# Mutating an antibody Fv against a HindI endonuclease subunit-like protein

The target is a Eubacteriales protein containing a type I restriction enzyme HindI endonuclease subunit-like C-terminal domain. Its site combines helices and adjoining loops, with both acidic and basic side chains.

Target sequence: MLPETKVHQSQMELTYEEKAFFDVLTADPEVIKSMESDILIKIAKELAKTIRDNLSHAWHEKAQTQAKMRKEIKRLLRKYDYPPNKSEKAIQQVLEQARLQCIYNKSLVAK

Starting Fv: VH: EVKLQESGGGLVQPGGSLKLSCATSGFTFSSYYMYWVRQTPEKRLEWVAYIKAKSGNTYYPDTVKGRFTISRDNAKNTLYLQMSRLKSEDTAMYYCARQLRRGVLEYWGQGTTVTVSS VL: DIVLTQSPSSLSASLGDTITITCHASQNIEDYLSWYQQKPGNIPKLLIYKDGTLHTGVPSRFSGSGSGTGFTLTISSLQPEDIATYYCQQSYTSDITFGGGTKLEIK

Here is the predicted structure of the unmutated complex.
């Protein structure tokens, strides 16, 4: 389910992974109020790409790899002026979503 | 080249209303968040409103919420502040300002004075 | 609201001095602090914004430092045109707030 957005104005489709990150980013209503929806869509797409580009086997279990990923997510949120007072919770939730996506994909492959 | 010019200030009685304007030029007005910031006679700076560029969503501190309305006319490159139920505490120089980054105000107008006194 | 407390409220200094002005935030605001200069009779002018970045055209004798709750504006080689009131401002929250100002005078 997509939160209330202006996706039709962008004409862009969100993949499953991008939609999941978009939902995480927009969980706090103040974020929706303070940011343009097309920017939030861009952040979601770049998050999915950043996480995909930095994927490694069991990345979610390695502290050094998670620290690098966290730094990249924070850099991306800061680039787009995501509200800094909402960023730490969003980073934690993005990492958790990425971990769940990684586990899901690993489960499918193992079978 | 960026120009911001406020107008519409004046003397009003408590309970009165005023509408301020901020004429802009030298930039793509519709691409920028715009702010109203006031400076009290004691020289304190206080944010009173901002408006998003595209959606036009508006935001206010509790001190003016429900009494002030920020708006924009992107076709006329003009920002507005409708002030109602004015109080003596609203006496200030009112500036419009253009955002550089979230909450960072790069260009300020010359200001327009609002005096609320009985 | 995030309260910013500036110190001192006023100071006098001599030309050529290096002076510092401090800004204390009531909570951690990371590096989301800006500094503005307002010369007598003039409008506020952005000097420095987040992480100590100098705004275009601001002389390098101005510098900003700090993070978390404590921030410092430093003006080296004080010039006559630096007579002004200086304000800090946080943008960590959408409800941006300003410090009370520091009035700088030349002895």
């Amino acid at each position: 389910m997509l939160p209330e957005t202006k996706v039709h104005q962008s004409q862009m489709e969100l993949t499953y992974e991008e939609k999941a990150f978009f939902d995480v980013l927009t969980a706090d209503p103040e974020v929706i109020k303070s940011m343009e929806s097309d920017i939030l869509i861009k952040i979601a797409k770049e998050l999915a790409k950043t996480i995909r580009d930095n994927l490694s086997h069991a990345w979610h279990e390695k502290a050094q790899t998670q620290a690098k990923m966290r730094k990249e997510i924070k850099r991306l949120l800061r680039k787009y002026d995501y509200p800094p007072n909402k960023s730490e919770k969003a980073i934690q939730q993005v990492l958790e979503q990425a971990r769940l996506q990684c586990i899901y994909n690993k489960s499918l492959v193992a079978k | 080249e960026v120009k911001l010019q406020e107008s519409g200030g004046g003397l009003v009685q408590p309970g009165g209303s005023l509408k301020l304007s901020c004429a802009t030029s030298g930039f793509t007005f519709s691409s920028y968040y715009m702010y109203w910031v006031r400076q009290t006679p004691e020289k304190r700076l206080e944010w009173v409103a901002y408006i998003k560029a595209k959606s036009g969503n508006t935001y206010y501190p509790d001190t003016v919420k429900g009494r002030f309305t920020i708006s924009r006319d992107n076709a006329k490159n003009t920002l507005y502040l409708q002030m109602s139920r004015l109080k003596s505490e609203d006496t200030a120089m009112y500036y419009c300002a253009r955002q550089l980054r979230r909450g960072v105000l790069e260009y300020w107008g010359q200001g327009t004075t609002v005096t609320v006194s009985s | 609201d995030i309260v910013l407390t500036q110190s001192p409220s006023s100071l006098s200094a001599s030309l050529g001095d290096t002076i510092t002005i401090t800004c204390h935030a009531s909570q951690n605001i990371e590096d989301y602090l800006s500094w503005y200069q307002q010369k007598p009779g003039n409008i506020p002018k952005l000097l420095i914004y987040k992480d100590g970045t100098l705004h275009t055209g601001v002389p390098s004798r101005f510098s900003g430092s700090g993070s978390g709750t404590g921030f410092t504006l430093t003006i080296s080689s004080l010039q006559p045109e630096d007579i002004a009131t200086y304000y800090c401002q946080q943008s960590y929250t959408s409800d941006i707030t300003f410090g009370g100002g520091t009035k700088l005078e030349i002895k």

Numbering is sequential along each chain. At the start, heavy-chain CDR-H2 faces target Ile32 to Asp38, while CDR-H3 and the light-chain loops face target Lys74 to Asn85. All structures and outcomes here are computed rather than measured, so every effect on binding is a prediction.

## Heavy-chain Lys52Leu

Heavy-chain Lys52Leu, in CDR-H2, gives a large predicted gain over the starting design. Lysine hydrogen-bonds to the backbone of target Ile32, Lys33 and Met35. Leucine gives up those bonds but still rests against target Ser34, Met35 and Glu36. Nearby, heavy-chain Asn57 gains a hydrogen bond to the target backbone and heavy-chain Tyr33 loses one.

Leucine may cover this stretch without the cost of burying a charge. The candidate becomes the incumbent.

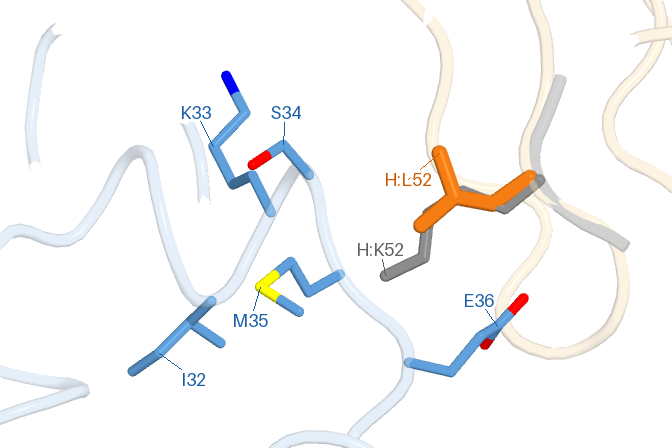
Heavy-chain Lys52Leu, with the old side chain gray, the new one orange and target Ile32 to Glu36 blue. The close-ups each come from a single predicted structure, whose polar contacts are dashed; a bond that most other predictions lack is treated as absent in the text.

## Heavy-chain Arg101Gly

In CDR-H3, heavy-chain Arg101Gly is predicted to be deleterious. Arginine forms a salt bridge with target Asp81 and a hydrogen bond to the target Arg78 backbone, whereas glycine only grazes Asp81. Light-chain Asp51 also loses its salt bridge with target Arg78. These missing polar contacts probably explain the loss.

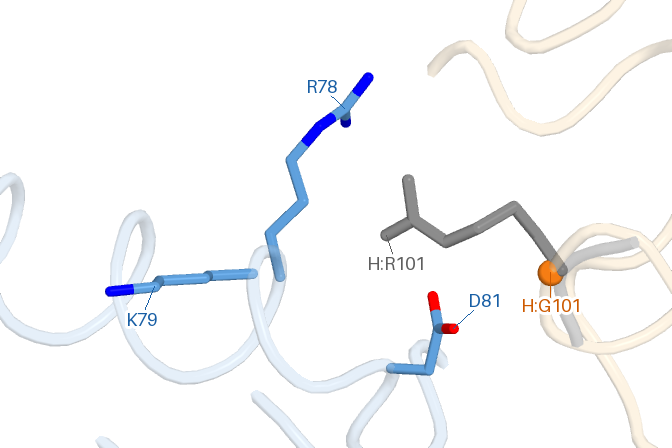
Heavy-chain Arg101Gly beside target Arg78, Lys79 and Asp81.

## Heavy-chain Ser55Phe and Asn57Leu

With heavy-chain Ser55Phe and Asn57Leu in CDR-H2, the modelled interface deteriorates sharply. The backbone hydrogen bond from position 55 to target Glu36 disappears, and phenylalanine meets target Pro3 instead. Leucine hardly reaches target Lys33, whose backbone the asparagine had bonded. This loop tip seems to favor small polar residues, though the two effects cannot be separated.

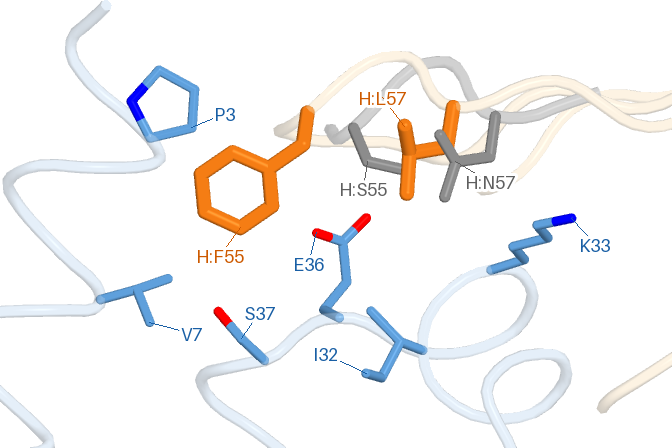
Heavy-chain Ser55Phe and Asn57Leu near target Pro3, Ile32, Lys33 and Glu36.

## Heavy-chain Arg101Glu

Heavy-chain Arg101Glu is expected to reduce affinity. Arginine's bonds to target Arg78 and Asp81 give way to a negative charge close to Asp81. Heavy-chain Arg102 gains hydrogen bonds to target Ser34, but these apparently cannot offset turning attraction into repulsion.

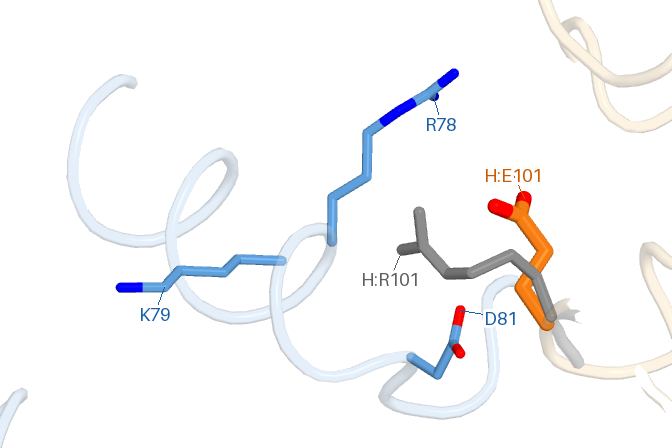
Heavy-chain Arg101Glu with target Arg78, Lys79 and Asp81.

## Heavy-chain Arg101Asp

The candidate carrying heavy-chain Arg101Asp is predicted to bind worse. The shorter acid also replaces the salt bridge with a like charge near target Asp81, and light-chain Lys50 stops leaning on target Arg78. Since glycine and both acids fall short, arginine's positive charge and reach probably matter here.

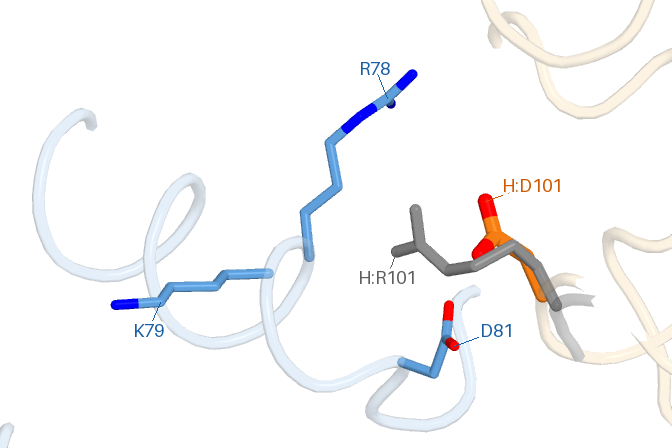
Heavy-chain Arg101Asp facing target Arg78, Lys79 and Asp81.

## Light-chain Tyr92Ile

Light-chain Tyr92Ile, in CDR-L3, brings a large predicted loss. Tyrosine lies across target Pro84 and Asn85, but isoleucine reaches only Pro84, and light-chain Thr93 also loses contact with Asn85. A broad ring plausibly covers this surface better than a short branched side chain.

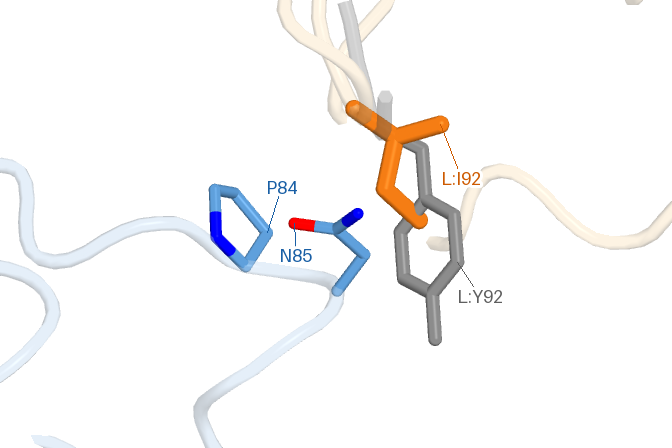
Light-chain Tyr92Ile next to target Pro84 and Asn85.

## Heavy-chain Tyr33Leu

Heavy-chain Tyr33Leu, in CDR-H1, is predicted to be neutral. Tyrosine touches target Glu36, while leucine makes no lasting contact. Among other shifts, heavy-chain Asn57 moves its hydrogen bond from target Lys33 to Ile32, and light-chain Glu30 loses its salt bridge with target Lys74. The ring appears dispensable, but the incumbent stands.

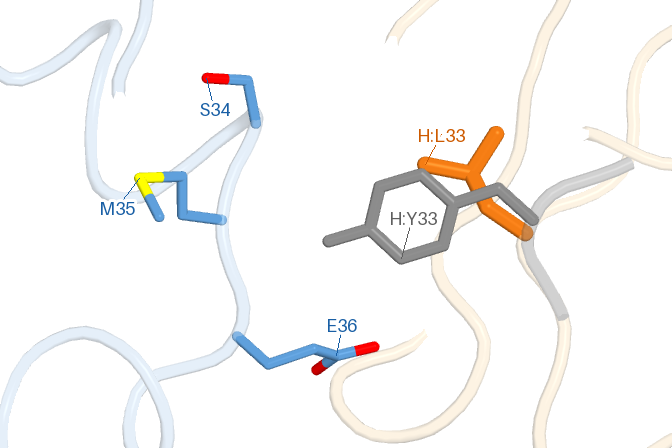
Heavy-chain Tyr33Leu near target Ser34, Met35 and Glu36.

## Heavy-chain Ala53Leu

The modelled interface deteriorates with heavy-chain Ala53Leu in CDR-H2. Leucine keeps the backbone hydrogen bond to target Glu36 and adds packing there, while heavy-chain Lys54 loses its own packing against that residue. The added bulk may displace its neighbor, although this exchange does not clearly explain the loss.

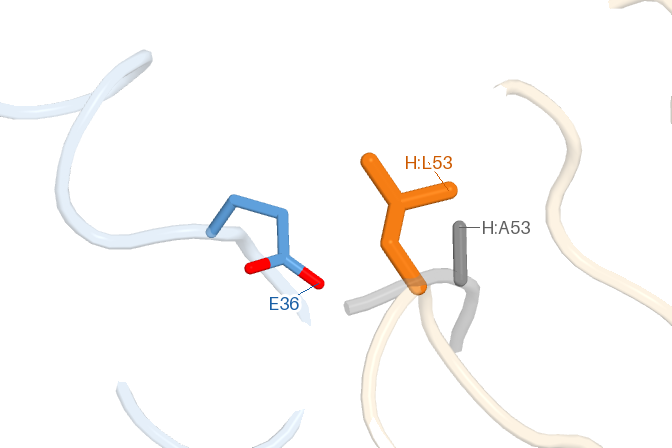
Heavy-chain Ala53Leu beside target Glu36.

## Heavy-chain Tyr50Trp

Heavy-chain Tyr50Trp, in CDR-H2, is predicted to be beneficial. Tyrosine only brushes target Ser34, whereas the larger indole settles against it. Heavy-chain Arg102 gains hydrogen bonds to that serine's side chain and backbone, and heavy-chain Arg101 adds packing with target Asp81.

Better filling around Ser34 seems to outweigh losing the salt bridge between light-chain Glu30 and target Lys74. The mutation joins Lys52Leu in the incumbent.

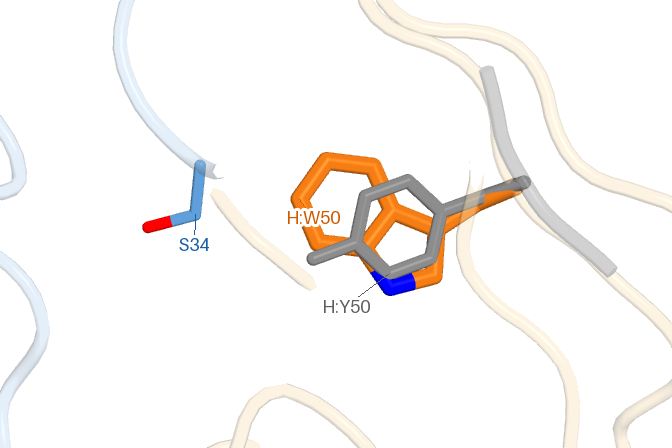
Heavy-chain Tyr50Trp next to target Ser34.

## Heavy-chain Arg102Leu and light-chain Glu30Phe

Pairing heavy-chain Arg102Leu in CDR-H3 with light-chain Glu30Phe in CDR-L1 is expected to reduce affinity greatly. Leucine retains contact with target Asp81 but loses target Pro83 and the hydrogen bonds to target Ser34, which heavy-chain Trp50 also leaves. Phenylalanine replaces a like-charge approach to target Glu88 with packing. The arginine's removal looks the likelier cause, but it is not isolated.

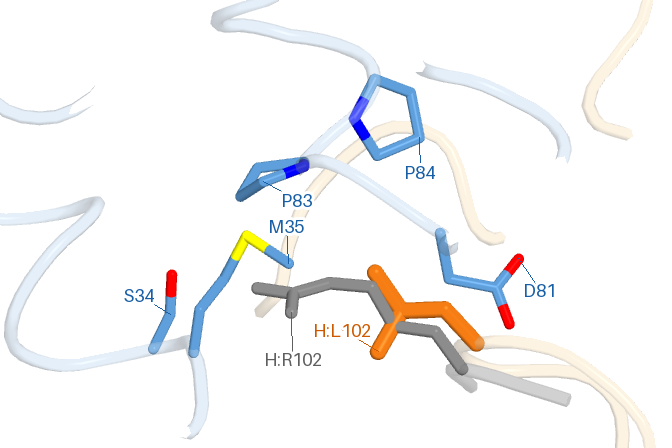
Heavy-chain Arg102Leu among target Ser34, Asp81 and Pro83.

## Heavy-chain Arg102Asn and light-chain Tyr92Ile

Heavy-chain Arg102Asn with light-chain Tyr92Ile is predicted to bind far worse. In the incumbent, the arginine links target Ser34 with Asp81 and Pro83, and the tyrosine covers target Pro84 and Asn85. The candidate cannot be placed reliably on the target, so its contacts are unknown. Tyr92Ile alone already gives a large predicted loss, leaving the asparagine's share uncertain.

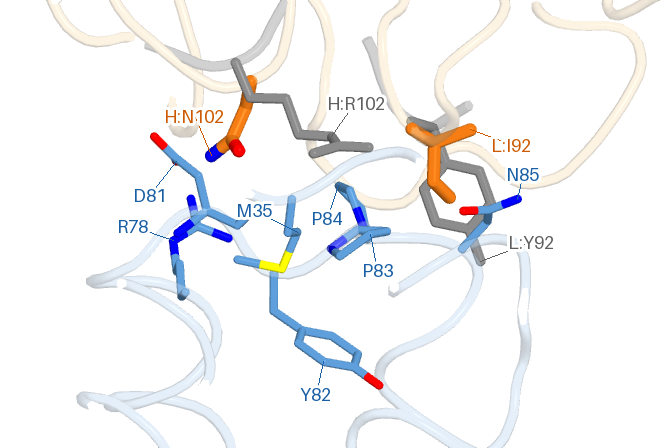
Heavy-chain Arg102Asn and light-chain Tyr92Ile, overlaid on the incumbent's pose, near target Asp81, Pro83, Pro84 and Asn85.

## Heavy-chain Tyr33Thr and Tyr59Phe

With heavy-chain Tyr33Thr and Tyr59Phe, the modelled interface improves. Threonine gives up the contact with target Glu36. In CDR-H2, phenylalanine stays against target Lys33 and Ser34 but lacks the hydroxyl that bonded to target Glu30.

Since contacts are only lost, they do not explain the gain, and neither mutation can be credited alone. Both are carried into the incumbent.

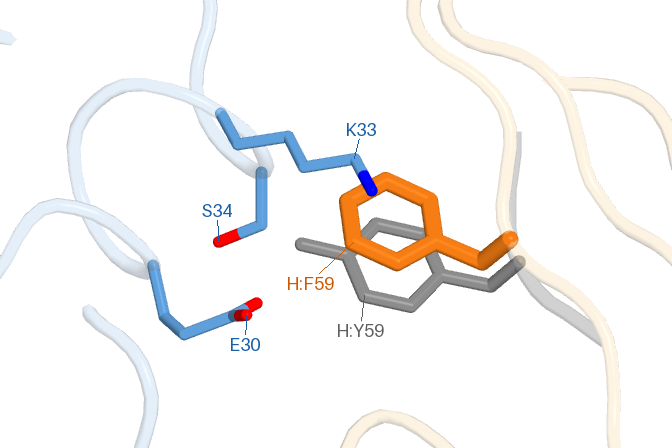
Heavy-chain Tyr59Phe with target Glu30, Lys33 and Ser34.

## Heavy-chain Leu52Pro and light-chain Asp51Phe

A large predicted loss follows heavy-chain Leu52Pro with light-chain Asp51Phe. Proline only skims the stretch that leucine covered, and heavy-chain Lys54 and Ser55 lose their bonds to target Asp38 and Glu36, respectively. In CDR-L2, phenylalanine abandons the salt bridge with target Arg78. A distorted CDR-H2 and the missing charge pair could both contribute.

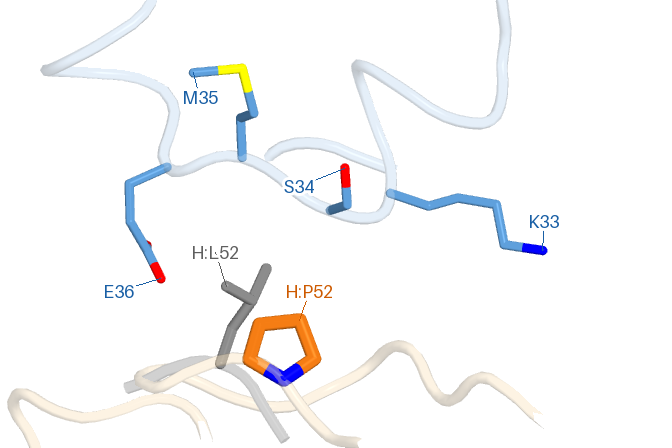
Heavy-chain Leu52Pro along target Lys33 to Glu36.

## Heavy-chain Leu52Tyr

Heavy-chain Leu52Tyr is predicted to be strongly deleterious. Tyrosine keeps leucine's contacts and adds hydrogen bonds to the backbone of target Ser34 and Met35. However, heavy-chain Trp50 comes away from target Ser34, and light-chain Tyr32 loses its hydrogen bond to target Arg78. The ring may crowd the interface. As with lysine, extra backbone bonds here do not make a better design.

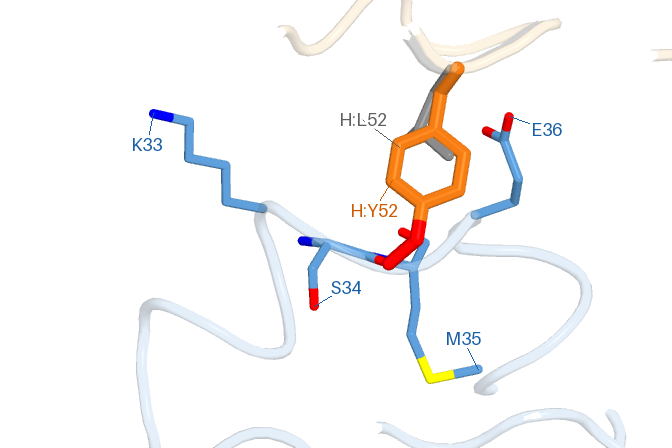
Heavy-chain Leu52Tyr beside target Lys33 to Glu36.

## Heavy-chain Thr58Gly

Heavy-chain Thr58Gly, in CDR-H2, leaves predicted binding about unchanged. Threonine's backbone hydrogen bond to target Lys33 vanishes, as does the packing of heavy-chain Asn57 against that lysine. These contacts seem to contribute little, and the incumbent stays.

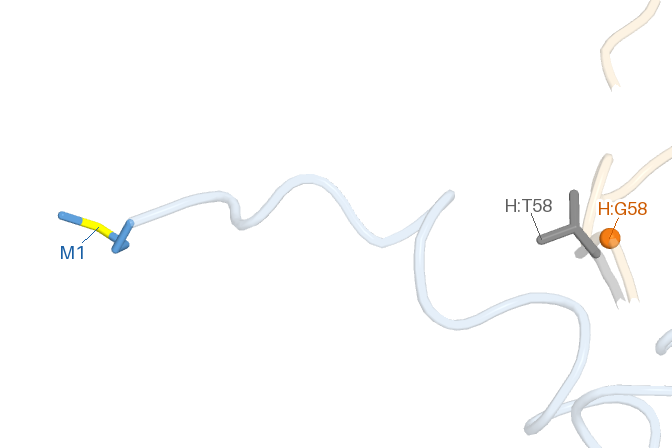
Heavy-chain Thr58Gly with target Met1.

## Heavy-chain Ala53Pro

Heavy-chain Ala53Pro is predicted to be neutral. Lacking an amide hydrogen, proline loses the backbone bond to target Glu36, but it nestles against that residue while heavy-chain Ser55 gains a hydrogen bond to it. The changes may cancel, with compact proline fitting more easily than leucine. The incumbent keeps alanine.

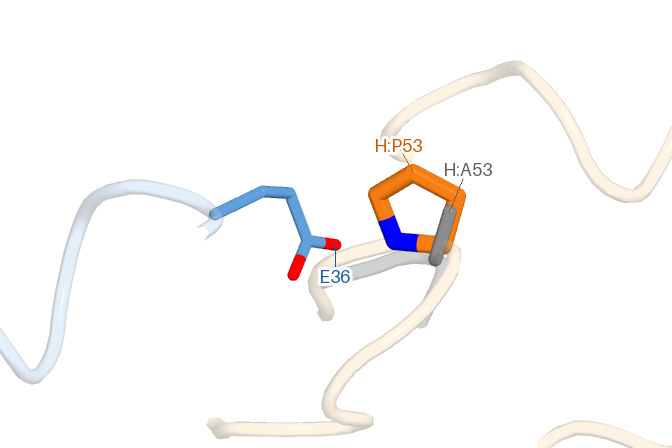
Heavy-chain Ala53Pro next to target Glu36.

## Heavy-chain Trp50Ser and light-chain Tyr92Arg

Combining heavy-chain Trp50Ser and light-chain Tyr92Arg gives a large predicted loss. Serine cannot reach target Ser34, and heavy-chain Arg102 loses its hydrogen bonds there. The new arginine still touches target Pro84 and Asn85, but the backbone-to-backbone bond with Asn85 goes, as does the contact from light-chain Thr93. Removing either ring could be responsible.

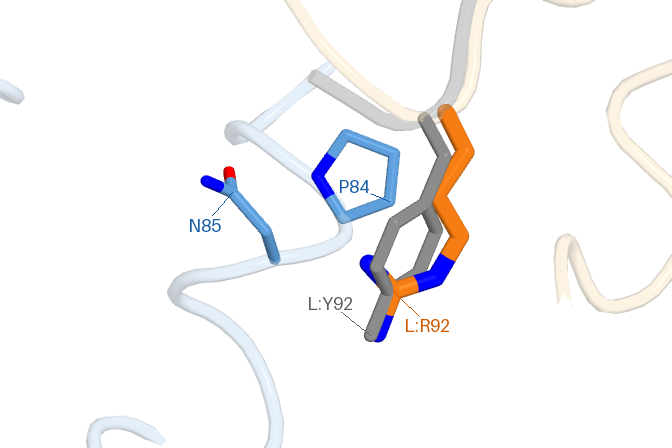
Light-chain Tyr92Arg beside target Pro84 and Asn85.

## The final design and what the target favors

The best design carries heavy-chain Tyr33Thr, Tyr50Trp, Lys52Leu and Tyr59Phe with an unchanged light chain, and is predicted to bind far better than the start.

Final Fv: VH: EVKLQESGGGLVQPGGSLKLSCATSGFTFSSYTMYWVRQTPEKRLEWVAWILAKSGNTFYPDTVKGRFTISRDNAKNTLYLQMSRLKSEDTAMYYCARQLRRGVLEYWGQGTTVTVSS VL: DIVLTQSPSSLSASLGDTITITCHASQNIEDYLSWYQQKPGNIPKLLIYKDGTLHTGVPSRFSGSGSGTGFTLTISSLQPEDIATYYCQQSYTSDITFGGGTKLEIK

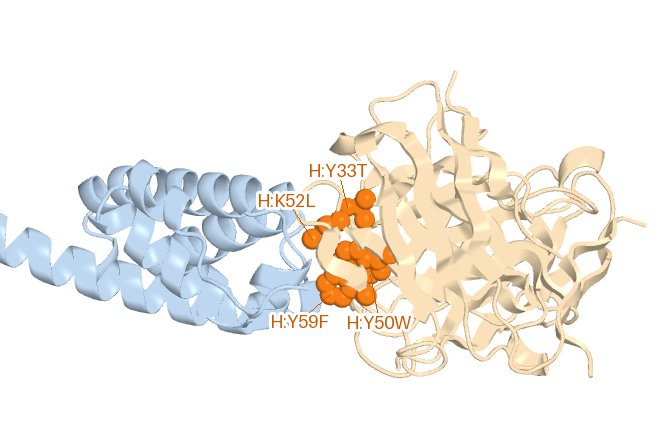
The final complex, with the target pale blue, the binder pale orange and the mutated side chains as orange spheres.

Over target Lys33 to Glu36, the predictions favor well-fitted hydrophobic residues: heavy-chain Leu52 above all, then Trp50, with Phe59 alongside. Around them, the CDR-H2 backbone bonds to target Glu36, heavy-chain Lys54 pairs with target Asp38, and heavy-chain Asn57 bonds to target Lys33.

At target Arg78 to Asn85, they favor complementary charges and an aromatic cover. Heavy-chain Arg101 and light-chain Lys50 meet target Asp81, light-chain Asp31 and Asp51 meet target Arg78, and light-chain Tyr92 spans target Pro84 and Asn85. Heavy-chain Arg102 joins the two patches and looks worth keeping, though it is only changed in paired mutations.

The predictions argue against lysine or tyrosine at heavy-chain 52, leucine at heavy-chain 53, glycine or acids at heavy-chain 101, isoleucine at light-chain 92, and bulky hydrophobic residues at heavy-chain 55 and 57 together. Heavy-chain positions 33 and 58 appear more forgiving.